Side-chain changes in a minibinder against an MSMEG_0570 family protein

The target is an MSMEG_0570 family nitrogen starvation response protein from Gammaproteobacteria, or possibly one domain of it.

Target sequence: MPEVRFRVRWPDHQQTLCYSPSSTIKDALRLNHPYGVSEFVQRCTAALEHASARVAQKYGMGCGQALAQITVIQSRARPFMDDPDARITVEHFED

Starting binder sequence: SASKKDTIEFYRRQLRFPVEGPGNLLFVQALYDDVEMFAKKNPSGEAAELLEQVRIQLKKVEAKQ

Modelled complex:
């Protein structure tokens, strides 16, 4: 139940499926909102670090998959970082 | 705090959350590392079985690279 997946639409119109170990990421990301690239990366990074901390609080160890998701998001965003008109949208949250 | 059984079930659920695309290796490697540390600190038949299941998945993903 606390885990969630979220579908992200990138500026090249491809969709990727992303992961968080905590549904608290829903508090950081608005559905169907066009984020600038830097803001999207910052919000995801903060939310996934928070989610890893919640896992550590509950299970005694942080979540390496949450940290890997940060890396994947940063890498996927890199080609768009210098385009001020690029937008990234979260289209769905999935349990 | 969660029991060892609850923690094992949490990790088993992570095996059911596929990560599509080029980041899949990173995700499965990260899961393996977490489960390995858990199993070392909490030795049991269940933990050993879980670690083996994650190792199998890691080998599958590595073979696809």

All structures here are models, and the effects on binding are estimates that no experiment has checked.

Variant 1. P18Q and F27S are made together in the starting design, the first reference. P18, in the binder's first helix, only grazes target R5 and L17, while F27, in the second, lies against target Y19, Q65, A68, Q69 and V72. The pair is predicted to bind better and becomes the reference. Q18 hydrogen-bonds to target Q65, whereas S27 keeps little of the ring's contact. The new bond or relief from crowding may help, but the two changes cannot be credited separately.

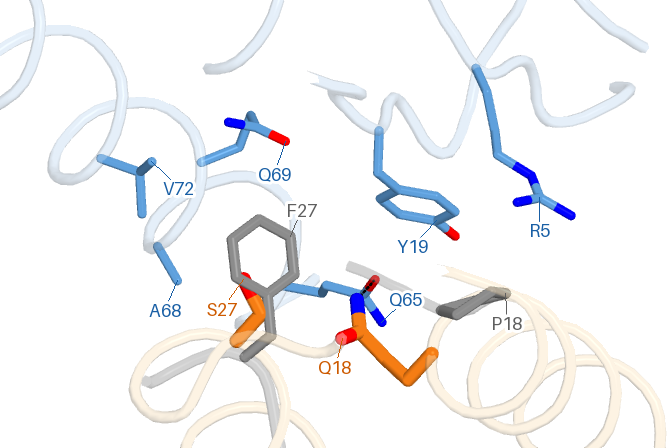
P18Q and F27S, with old side chains in gray, new ones in orange, and target R5, Y19, Q65, A68, Q69 and V72 in blue. Here and below, any dashes link polar atoms that lie close in one sampled model; the text follows the consensus of the predictions, so the two can differ.

Variant 2. E36R reverses the charge of a second-helix residue that has no persistent contact with the target. Computed binding is essentially unchanged, and the reference stays. The arginine finds no lasting partner either, which probably explains why the charge matters so little.

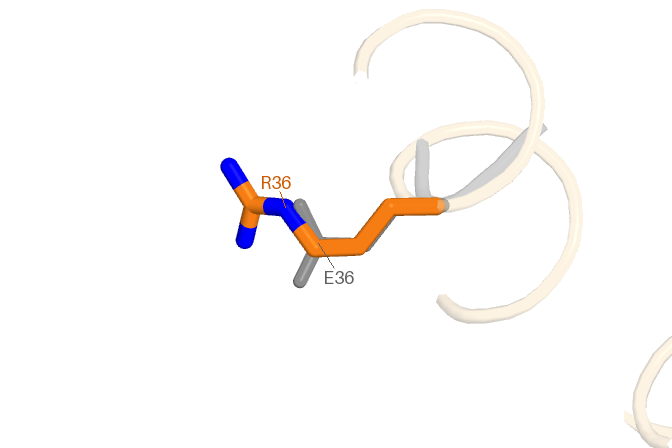
E36R, with no target residue near enough to be shown.

Variant 3. A30T enlarges a second-helix alanine that rests against target G64. The modelled interaction gets much weaker, and A30 is retained. Threonine keeps the contact and even hydrogen-bonds to the glycine's backbone. Because glycine lets a partner approach closely, a branched side chain may fit poorly here, and threonine also favors a helix less than alanine does.

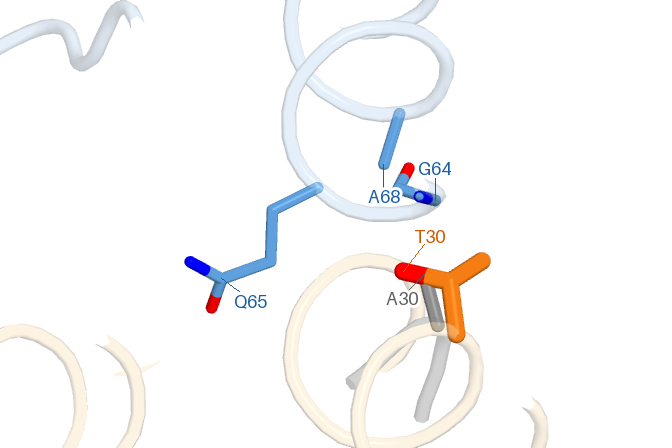
A30T beside target G64, Q65 and A68.

Variant 4. S27L replaces the serine that lightly brushes target Q65 and A68. Computed binding goes up, making this the new reference. L27 nestles against target Q65, A68 and Q69 and forms a backbone hydrogen bond with Q65. Binder L26 gains contact with target V72, and binder Q14 and L31 with Q65, although Q14 and Q18 lose their hydrogen bonds to it. Leucine probably covers a patch of the target helix that serine leaves open.

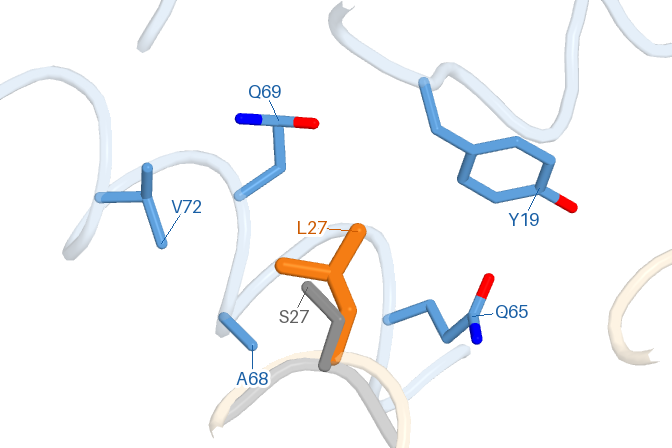
S27L among target Y19, Q65, A68, Q69 and V72.

Variant 5. M37W places a large aromatic ring in the second helix, where methionine meets target M61. The change is predicted to be tolerated, with no clear gain, and is not carried forward. Tryptophan touches the same loop residue and reaches nothing new, so its extra surface seems to go unused.

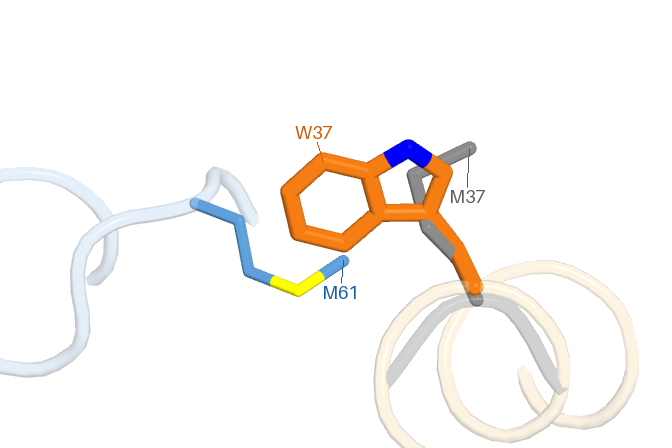
M37W next to target M61.

Variant 6. Y11F removes the hydroxyl from a first-helix tyrosine in marginal contact with target M61. The modelled interaction holds about level, and Y11 stays. Phenylalanine settles more fully against the methionine, but neither that contact nor the hydroxyl appears to count for much.

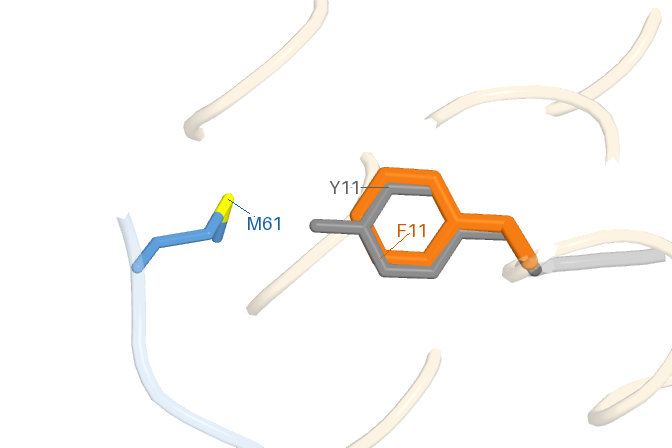
Y11F next to target M61.

Variant 7. V28T puts a polar residue of similar shape in place of a second-helix valine that just reaches target Q65. Predicted binding hardly moves, so the reference is unchanged. T28 makes no consistent target contact, suggesting a peripheral position. Hydrogen bonds to target Q65 shift from binder L27 to Q14 and Q18 without a net benefit.

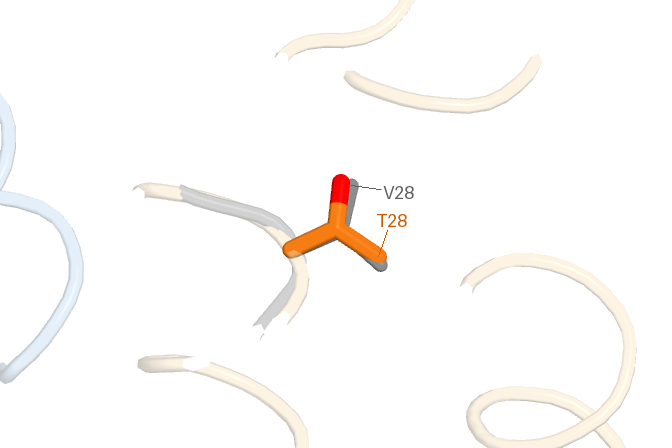
V28T, with no target residue close enough to draw.

Variant 8. G21D adds an acidic side chain in the loop between the binder's helices, where glycine has no regular target partner. The variant is predicted to bind about as well as the reference and is set aside. D21 touches target L17, binder E20 forms a salt bridge with target R5, and binder N24 meets target V72, while L27 loses its side-chain contact with target Q65. The gains may be too exposed to matter, or may be offset by that loss.

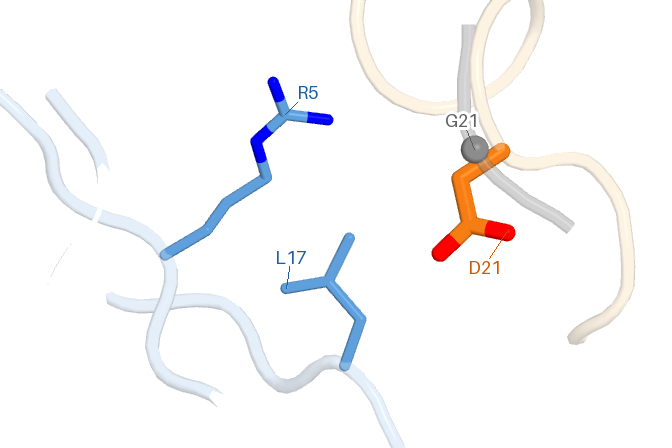
G21D near target R5 and L17.

Variant 9. S1A and L27Y are combined. The binder's terminal serine skims target K58, and L27 sits against target Q65, A68 and Q69. Computed binding goes down, and neither change is kept. A1 remains as peripheral as the serine. Y27 hydrogen-bonds to target Q69 and touches A68 and V72, but gives up Q65, and binder L26 loses its hold on V72. The ring is the likelier cause, though it is not tested alone.

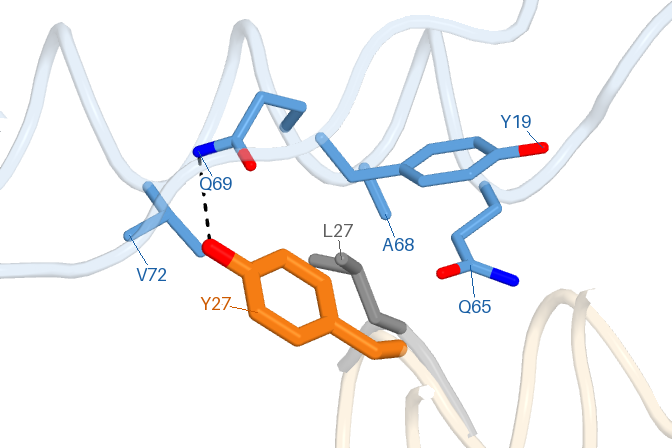
L27Y among target Y19, Q65, A68, Q69 and V72.

Variant 10. Y11E and L26M alter both helices, at a tyrosine that faintly contacts target M61 and a leucine that leans on target V72. Together they are predicted to be severely damaging, and both are dropped. The model cannot place this binder reliably, so there are no new contacts to interpret. Replacing a ring with a charge might disturb the binder's fold, but the methionine could also be responsible.

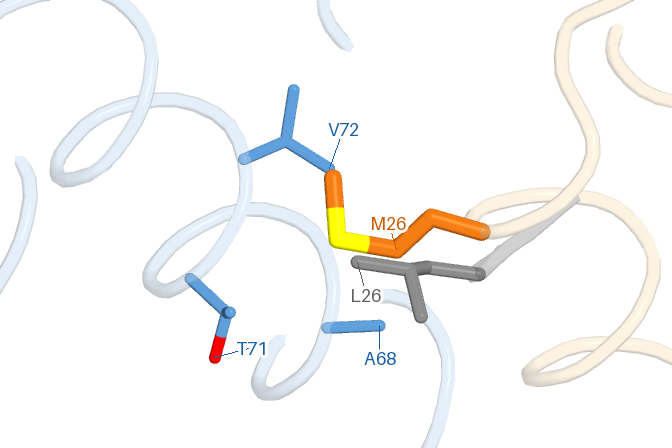
L26M, with the variant overlaid on the earlier design's pose, near target A68, T71 and V72.

Variant 11. Q18L substitutes a nonpolar side chain for the first-helix glutamine, which in the reference only grazes target Q65. Computed binding stays much the same, and Q18 remains. Leucine lies against Q65, while binder Q14 exchanges its close packing there for a hydrogen bond and L31 loses contact. A polar group is apparently not required at position 18.

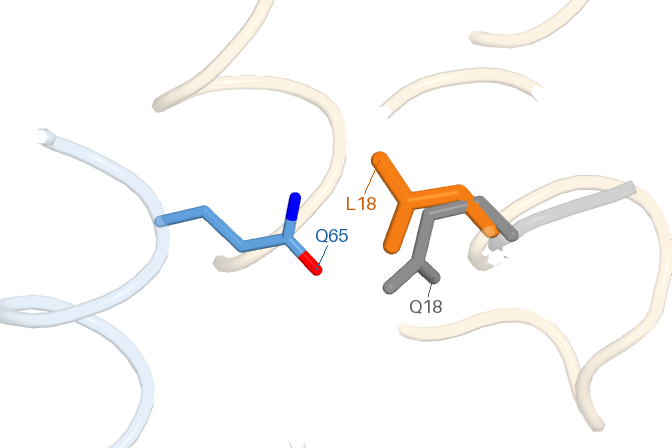
Q18L beside target Q65.

Variant 12. Q18F brings an aromatic ring to the same position at the fringe of target Q65. The variant is predicted to bind far worse and is discarded. F18 contacts Q65, but binder L27 loses both its packing and its backbone hydrogen bond there. Since leucine is tolerated at position 18, the ring's bulk and rigidity are more plausible causes than its hydrophobicity.

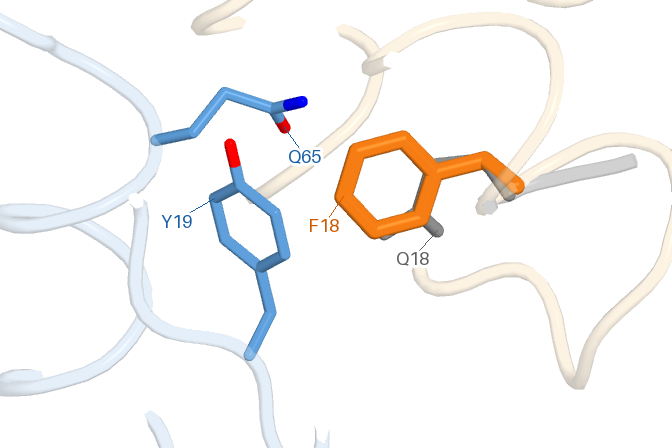
Q18F with target Y19 and Q65.

Variant 13. Q18H replaces that lightly engaged glutamine with a smaller, polar ring. The modelled interaction gets much weaker, leaving the reference in place. H18 touches and hydrogen-bonds to target Q65, yet binder L27 again parts from Q65, and binder F10 loses target P21. Position 18 seems to accommodate flexible side chains better than aromatic ones, even when the ring can hydrogen-bond.

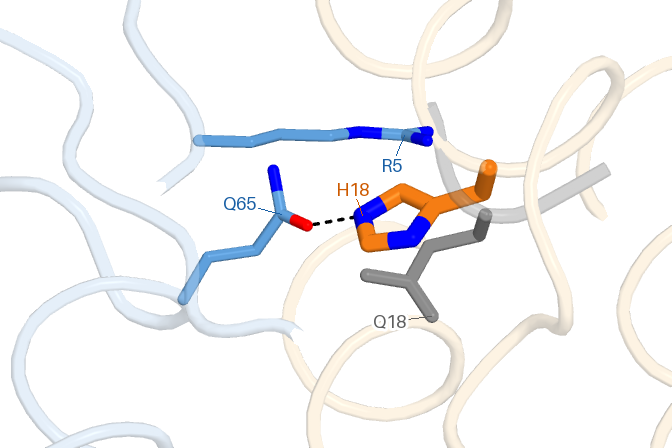
Q18H with target R5 and Q65.

Variant 14. L26F enlarges the second-helix leucine that rests on target V72. Predicted binding falls, so L26 is kept. The ring spreads across target A68, T71 and V72, but binder Q14 and L31 no longer pack against target Q65, and L27 loses its backbone hydrogen bond. The same losses are tolerated in variant 11, so the contacts do not readily explain the decline.

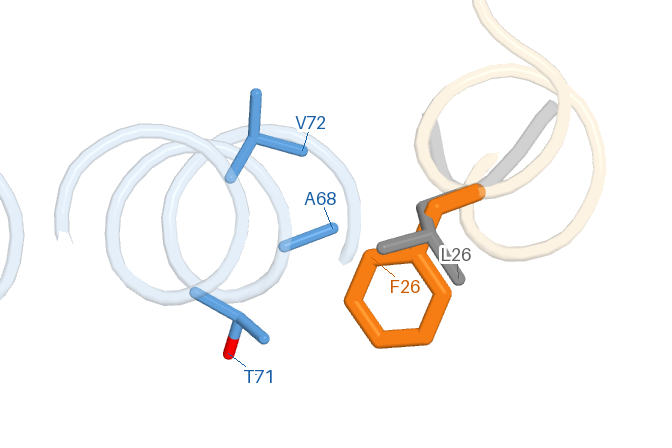
L26F facing target A68, T71 and V72.

Variant 15. D6E lengthens a first-helix residue that is scarcely in touch with target Y59, and L27F restores the original ring where leucine meets target Q65, A68 and Q69. Computed binding drops sharply, and the pair is not adopted. E6 stays marginal. F27, like tyrosine before it, reaches target V72 and leaves Q65, while binder L26 moves from V72 to A68. This resemblance suggests that rings suit position 27 poorly, although a contribution from D6E cannot be excluded.

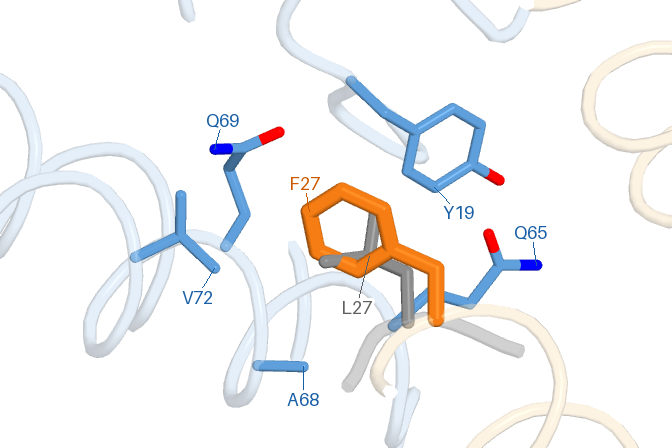
L27F among target Y19, Q65, A68, Q69 and V72.

Variant 16. R13A shortens a first-helix arginine that lies along target E3 and forms a salt bridge with it. The variant is predicted to bind worse, and R13 is retained. Alanine hardly reaches the glutamate, and renewed hydrogen bonds from binder Q14 and Q18 to target Q65 do not make up the difference. The lost charge pairing and side-chain contact are the likely cause.

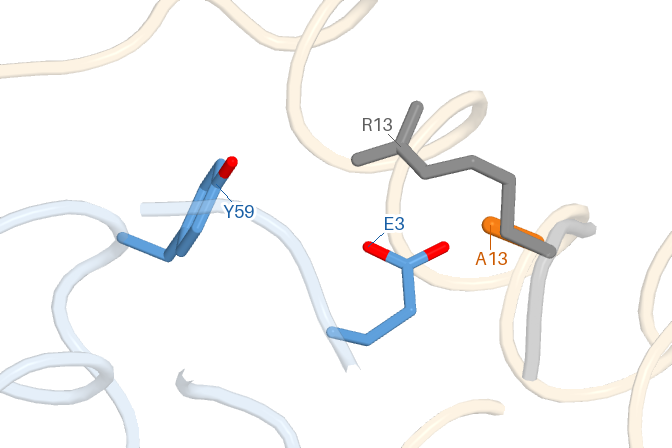
R13A near target E3 and Y59.

The best design overall is variant 4, which differs from the start by P18Q and F27L. It is predicted to bind far better than the starting design, and its interface is modelled with confidence.

Final binder sequence: SASKKDTIEFYRRQLRFQVEGPGNLLLVQALYDDVEMFAKKNPSGEAAELLEQVRIQLKKVEAKQ

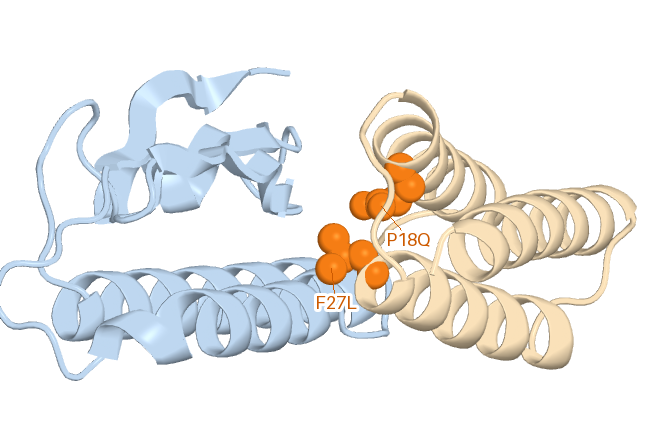
The whole final complex, with the target in pale blue, the binder in pale orange, and side chains that differ from the start as orange spheres.

The predictions favor a binder whose second helix meets the target's Q65–V72 stretch with compact nonpolar side chains. That means leucine at position 27 against target Q65, A68 and Q69, leucine at 26 against V72, and a small alanine at 30 against G64. In the first helix they favor arginine at 13, paired with target E3, and a flexible residue such as glutamine or leucine at 18.

Other modelled contacts come from positions that are never varied, so their preferences are untested. Binder F10 lies against target E3, P21, V55 and Y59, and binder F17 against target E3, R5 and Y19. Binder Q14 and L31 flank target Q65, binder D34 hydrogen-bonds to the backbone of target G64, and binder A2 and T7 meet the target at K58 and Y59.

Binder positions 21, 28, 36 and 37 accept the changes tried, and position 11 accepts phenylalanine. The predictions argue against aromatic rings at 18 and 26 and probably at 27, threonine at 30, loss of the arginine at 13, and the combination of Y11E with L26M. Against this target, a side chain's fit appears to matter more than an added hydrogen bond or a wider contact.